The target was a bacterial probable Fe(2+)-trafficking protein.

Target sequence: MSRMVNCVKFKTEKEGLDLPPYPGKLGQRIYLEVSKQAWADWMKQQTMFINENRMSVMDPNAREFLEKEMKKFIFGE

Starting minibinder sequence: SMLDRFERNLRRIAELYPPSQRPRMRREMGRQAARLRRAAEAGRLSREEVRNYIEDIMAYYLDDARRALAAQ

Modelled complex:
Amino acid sequence: MSRMVNCVKFKTEKEGLDLPPYPGKLGQRIYLEVSKQAWADWMKQQTMFINENRMSVMDPNAREFLEKEMKKFIFGE
Amino acid sequence: SMLDRFERNLRRIAELYPPSQRPRMRREMGRQAARLRRAAEAGRLSREEVRNYIEDIMAYYLDDARRALAAQ
């Protein structure tokens, strides 16, 4: 049986993630508020950012940019 | 395997922390890796999902190590 969340992106109940995507408060927030589908959509968008801008995820500036874009995409922040 | 490489990479990342924090970080990272392995072995995650979790967890700890060093 799948765990359900009220997904903040889709504004409806959807299947949630199996685990938080990472530790910490933000990872827990995503686990509680973001559906598996919304997170998958973000992963596709993140890949496009990385490819189009030739980013390295080992670059902390790139990770900061991606976190900001994730918050816009998922949470509208 | 992908999970074995993940665990090796986490051990390398733990060494980026200040020396006094390394034992705690090794234990925490070990728990994270074990949790992911259990979920994967239970068949709850696709191969792509496991890869995504690995990348997210490693990125988190790289940033956390940077913050820990900056606070020294």
């Amino acid at each position: 049986m799948s765990r359900m969340v009220n997904c903040v992106k889709f504004k409806t109940e959807k299947e949630g993630l199996d685990l938080p995507p990472y530790p910490g408060k933000l990872g827990q927030r995503i686990y509680l508020e973001v559906s598996k589908q919304a997170w998958a959509d973000w992963m596709k968008q993140q890949t496009m950012f990385i490819n189009e801008n030739r980013m390295s995820v080992m670059d902390p500036n790139a990770r900061e940019f991606l976190e900001k874009e994730m918050k816009k995409f998922i949470f509208g922040e | 395997s992908m999970l074995d490489r993940f665990e090796r990479n986490l051990r390398r990342i733990a060494e980026l922390y200040p020396p006094s924090q390394r034992p705690r970080m090794r234990r925490e990272m070990g728990r994270q890796a074990a949790r992911l392995r259990r979920a994967a072995e239970a068949g709850r995650l696709s191969r792509e999902e496991v890869r995504n979790y690995i990348e997210d967890i490693m990125a988190y700890y790289l940033d956390d190590a940077r913050r820990a060093l900056a606070a020294q």

All structures and binding effects described here were predicted by a model, and none was measured experimentally.

The first variant changed the binder from L to Y at position 36, in helix 2, and from Y to Q at position 61, in helix 3. L36 had grazed target L19, and Y61 had rested on target P23. The pair was flagged as probably binding far more loosely than the starting design, which remained the baseline. Both new residues packed against those same partners, but the binder shifted, gaining hydrogen bonds to target P20, Y22 and Q46 while losing contact with target D18 and a salt bridge to target K36. The bulkier Y36 may have forced the shift, although neither substitution was isolated.

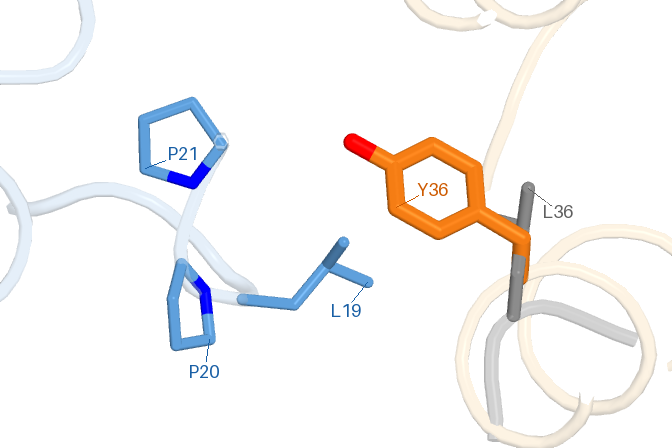
L to Y at position 36, with the old side chain in gray, the new one in orange and target L19, P20 and P21 in blue. Dashes in these pictures mark polar contacts in a single prediction; the text goes by what most predictions agree on, which may be fewer bonds.

The next variant combined Q to D at position 32, in helix 2, with I to V at position 57, in helix 3. Q32 had lain against target P23, and I57 had brushed target P21 and Y22. The predicted interaction suffered greatly, and the baseline was kept. No reliable binding pose emerged. A charge beside the target's nonpolar prolines may have been costly, as may the smaller valine.

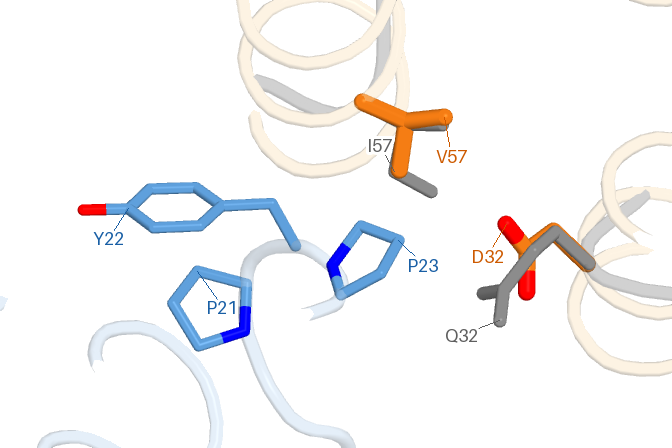
Q to D at position 32 and I to V at position 57, overlaid on the earlier pose near target P21, Y22 and P23.

In helix 3, E to R at position 49 was paired with L to I at position 62. E49 had formed a salt bridge with target K36 while lying near the like-charged target D18, and L62 had contacted target M58. The predicted binding outlook was strongly negative, and both were discarded. The complex could not be modelled with confidence. Charge reversal plausibly turned attraction to target K36 into repulsion, though the isoleucine may have contributed.

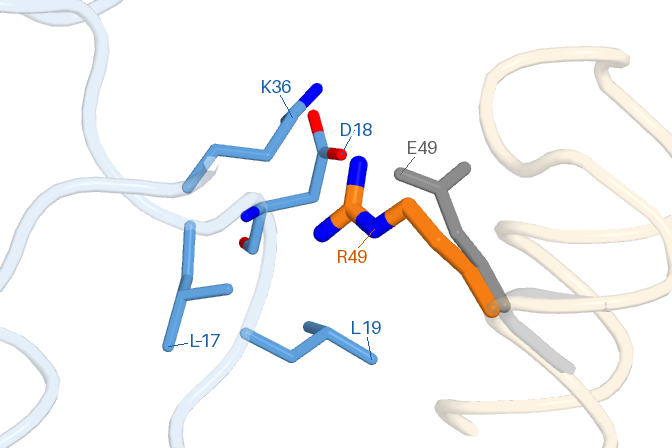
E to R at position 49, overlaid on the earlier pose near target D18, L19 and K36.

Another variant carried I to P at position 54, a helix 3 site with no persistent target contact. Here the substitution raised predicted binding, and the variant became the baseline. P54 also stayed clear of the target, but binder I57, A59 and Y60 gained packing against target Y22, R63 and G24, respectively. Binder E49 moved away from target D18, while binder L45 lost that residue and Y53 lost its hydrogen bond to the target L19 backbone. Proline usually disrupts helices and may have bent this one into a better fit.

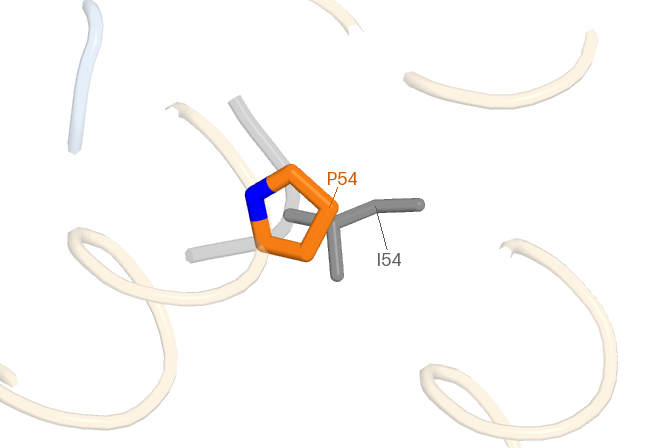
I to P at position 54, with no target residue near enough to be drawn.

The substitution Y to L at position 53 replaced a helix 3 ring that had sat against target L19 and P21. It was flagged as probably far looser than the baseline and was not retained. No dependable pose was obtained. Leucine is hydrophobic but lacks a broad, flat face, which this patch may require.

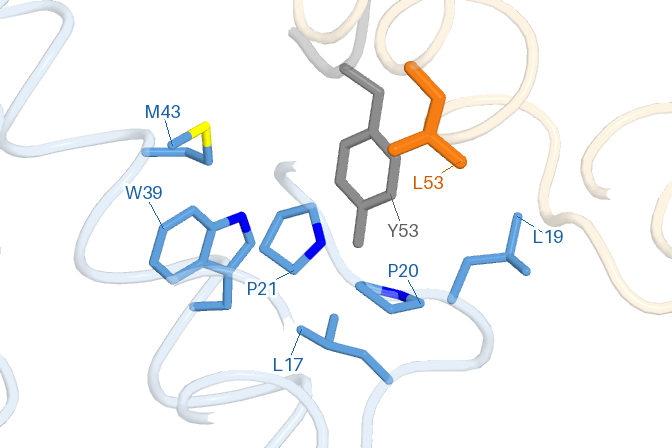
Y to L at position 53, beside target L19, P21 and W39.

Y to M at position 53 was then combined with R to L at position 66, further along helix 3. Y53 had covered target L19 and P21, and R66 had leaned on target P60, close to the like-charged target R63. The modelled interaction suffered severely, leaving the baseline unchanged. M53 kept the tyrosine's partners, whereas L66 only skimmed target P60 and R63. Loss of the ring, of the arginine's reach or of both may have outweighed any relief from repulsion.

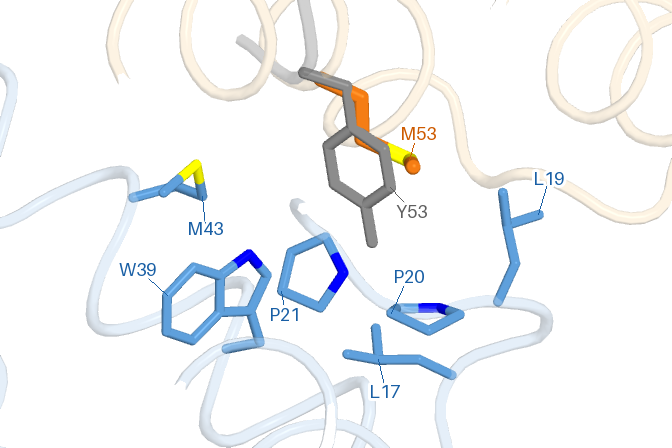
Y to M at position 53, beside target L19, P21 and W39.

Adjacent helix 3 sites were changed together, D to Q at position 56 and I to S at position 57. Both old residues had contacted target Y22, and D56 had hydrogen-bonded to target Q46. The predicted binding outlook was negative, and the pair was dropped. Q56 stayed against target Y22 without the hydrogen bond, and S57 scarcely reached target P21. New contacts from binder loop residues R44 and L45 to target K36 and D18 apparently did not compensate.

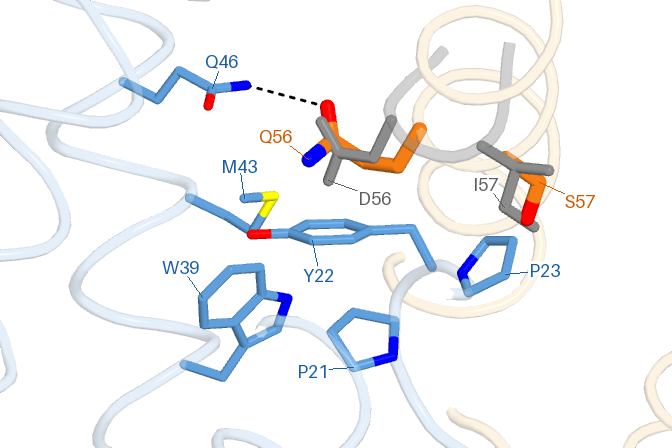
D to Q at position 56 and I to S at position 57, with target P21, Y22 and Q46.

D to T at position 56 altered the same aspartate, with its contacts to target Y22 and Q46, on its own. Here the substitution sharply lowered predicted binding, and the baseline stood. T56 instead hydrogen-bonded to the backbone of target P21. Although binder R44 and I57 gained contacts, E49 lost its salt bridge to target K36 and R66 left target P60. The neutral, β-branched threonine may have seated the helix less favorably.

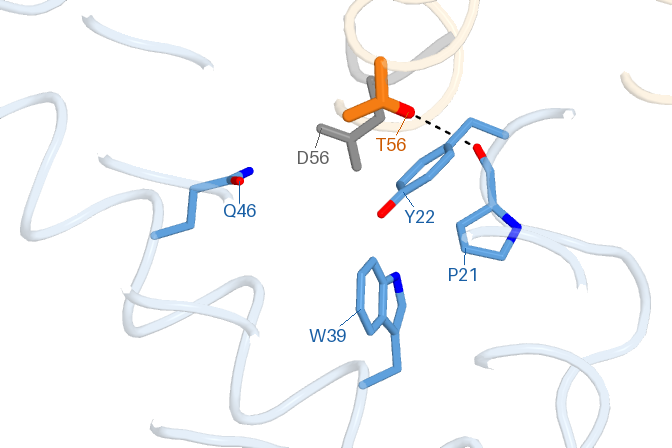
D to T at position 56, with target P21, Y22, W39 and Q46.

Y to F at position 53 removed the hydroxyl from the ring lying on target L19 and P21. This variant was flagged as probably tighter than the baseline and replaced it. F53 preserved that packing, and the backbone of binder R44 gained a hydrogen bond to target K36. The ring thus seemed to be the useful part, and the hydroxyl may have been a burden in nonpolar surroundings.

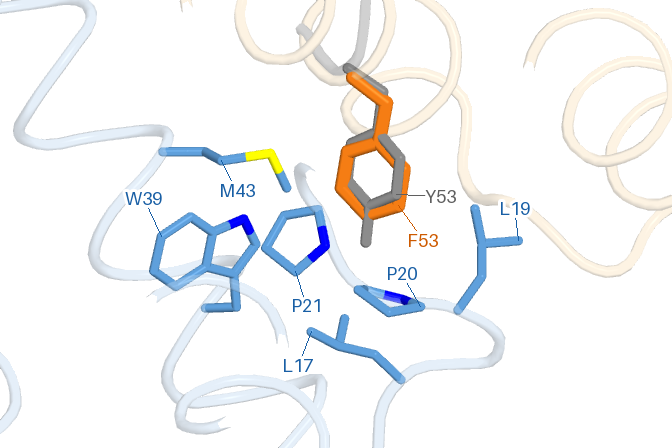
Y to F at position 53, beside target L19, P21 and W39.

Y to G at position 60 deleted a helix 3 side chain that had covered target P23 and G24. The predicted interaction was essentially unaffected, and the baseline kept Y60. G60 made only glancing contact with target P23, while binder L45 gained target D18 and R66 lost target P60. The ring at this site probably contributed little net binding.

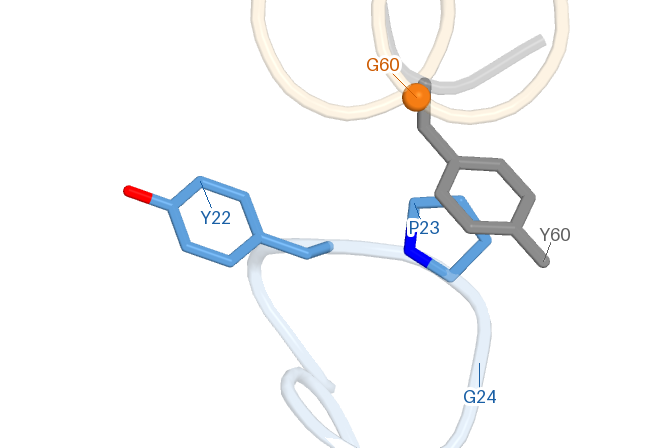
Y to G at position 60, with target Y22, P23 and G24.

E to D at position 49 was tested with the reversion F to Y at position 53. E49 had paired with target K36, and F53 had rested on target L19 and P21. The computed binding outlook was strongly negative, and neither was adopted. The binder could not be placed reliably. Because tyrosine had supported a pose earlier, the shorter aspartate may have struggled to reach the lysine, adding to the cost of the restored hydroxyl.

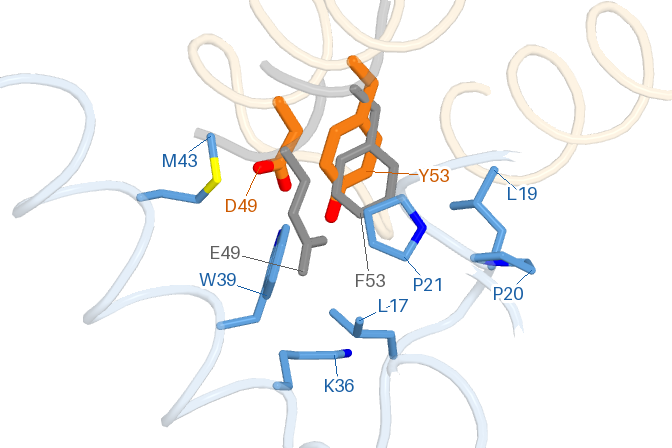
F to Y at position 53 and E to D at position 49, with target L19, P21 and K36.

A further helix 3 variant joined M to V at position 58 with R to W at position 66. Binder M58 had touched the target's own M58, while R66 had hydrogen-bonded to that target residue's backbone and contacted target P60. Here the substitutions greatly lowered predicted binding and were set aside. No trustworthy pose was available to explain this. Both replaced long, flexible side chains with stiffer shapes, either of which might have fitted poorly.

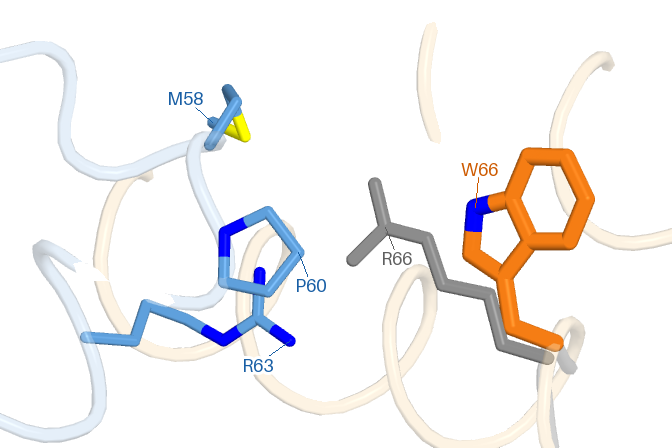
R to W at position 66, overlaid on the earlier pose near target M58, P60 and R63.

Q to F at position 32, in helix 2, came with L to A at position 69, near the end of helix 3. Q32 had only brushed target P23 in the baseline, and L69 had made no lasting contact. The variant was flagged as probably tighter and became the baseline. F32 spread across target L19, P20, Y22 and P23. Binder R35 gained hydrogen bonds to target Y31 and the D18 backbone, and binder F53 reached target W39. Since A69 remained off the interface, nonpolar burial by F32 was the likelier cause, though no variant separated the two.

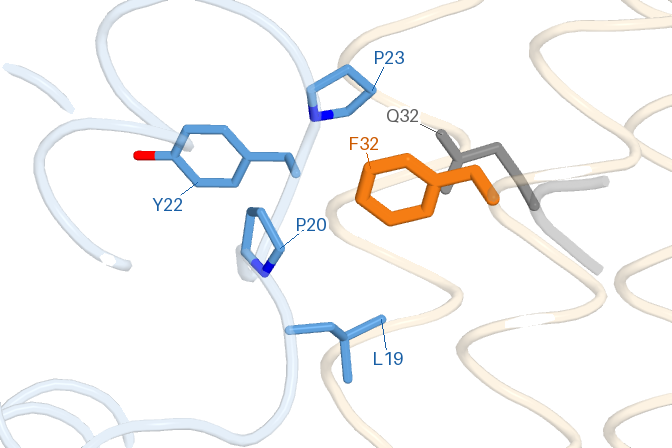
Q to F at position 32, with target L19, P20, Y22 and P23.

E to N at position 48 changed a residue early in helix 3 that had lightly touched target M43 and K44. The predicted interaction suffered, and E48 was retained. N48 had no stable target contact. Binder R66 gained a hydrogen bond to the target M58 backbone, but binder R35, F53 and D56 lost contacts with target D18, W39 and Y22, respectively. The glutamate may have helped orient the helix through attraction to target K44.

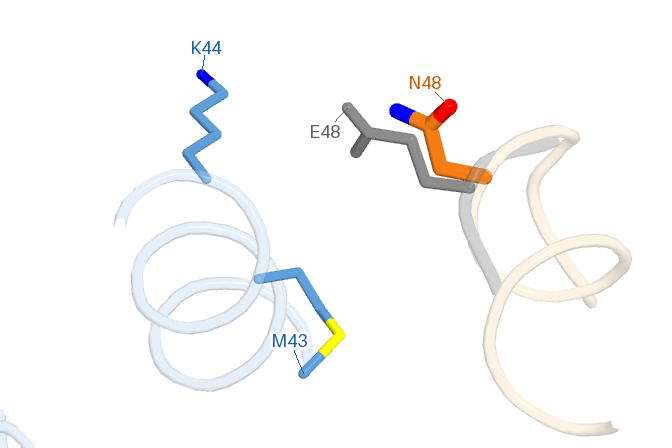
E to N at position 48, with target M43 and K44.

D to F at position 56 placed a ring where the aspartate had met target Y22. The predicted binding outlook was strongly negative, and the baseline was kept. F56 contacted target Y22, W39, M43 and Q46, and binder D63 reached target R63. However, binder M58 parted from target M58, and binder R66 approached the like-charged target R63. The bulky ring may have displaced the rest of helix 3, at a cost exceeding the local gain.

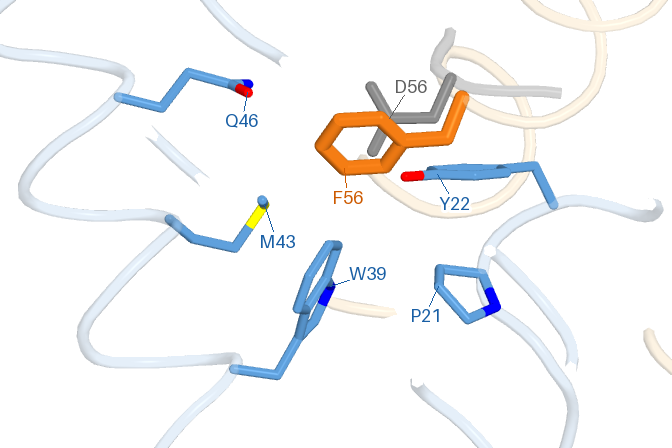
D to F at position 56, with target Y22, W39, M43 and Q46.

E to D at position 55 shortened a helix 3 side chain at the fringe of target V57 and M58. Here the substitution kept predicted binding about steady and was not carried forward. D55 made the same faint contacts, and binder R66 gained a hydrogen bond to the target M58 backbone. The length of the acidic side chain seemed unimportant.

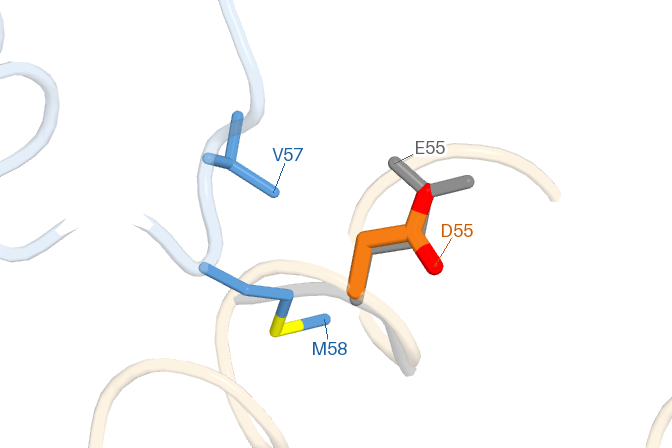
E to D at position 55, with target V57 and M58.

E to Y at position 55 exchanged the same glutamate, bordering target V57 and M58, for an aromatic residue. It was flagged as probably looser than the baseline and was dropped. Y55 still only grazed those residues, so the contacts did not explain the result. A negative charge, which aspartate had preserved, may have been useful there.

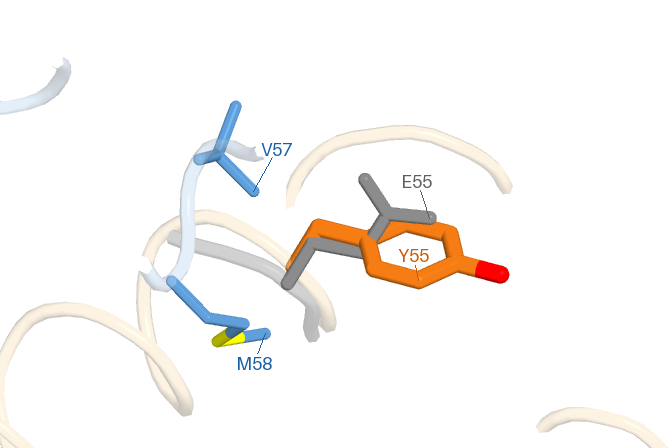
E to Y at position 55, with target V57 and M58.

I to L at position 57 swapped the residue lying against target Y22 for its isomer. The predicted interaction suffered greatly, and I57 was kept. No convincing pose was found. Together with the valine and serine variants, each of which carried a second substitution, this suggested that isoleucine's particular shape mattered beyond its hydrophobicity.

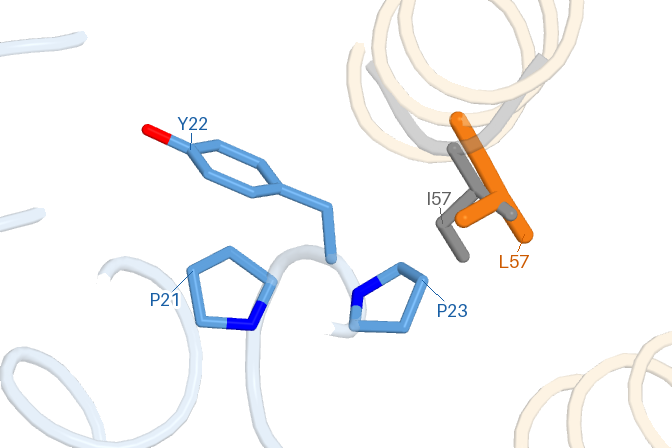
I to L at position 57, with target P21, Y22 and P23.

The best design overall carried Q to F at position 32, Y to F at position 53, I to P at position 54 and L to A at position 69. It was predicted to bind far better than the starting design, with a confidently modelled interface.

Final sequence: SMLDRFERNLRRIAELYPPSQRPRMRREMGRFAARLRRAAEAGRLSREEVRNFPEDIMAYYLDDARRAAAAQ

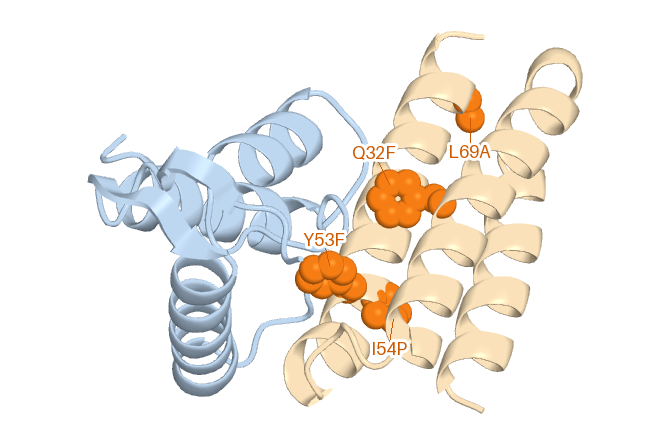
The whole final complex, with the target in pale blue, the binder in pale orange and the side chains that differ from the start as orange spheres.

Taken together, the predictions favored a binder that covered the target loop from L19 to P23 with well-fitted nonpolar side chains: phenylalanine at position 53, isoleucine at 57 and probably phenylalanine at 32. Proline at 54 appeared to help indirectly. Around this core, they favored aspartate at 56 against target Y22, glutamate at 49 paired with target K36, and acidic residues at 48 and 55. In the final model, binder R35 and R44 added polar contacts at target D18, and binder M58 and A59 met target M58, while the ring at 60 had appeared dispensable. The predictions argued against a nonaromatic residue at 53, a reshaped side chain at 57, and threonine or a bulky ring at 56, even where contacts were added. Less certainly, because the evidence came from paired substitutions, they also disfavored a negative charge at 32, a shortened or positive side chain at 49, and a hydrophobic replacement for arginine at 66.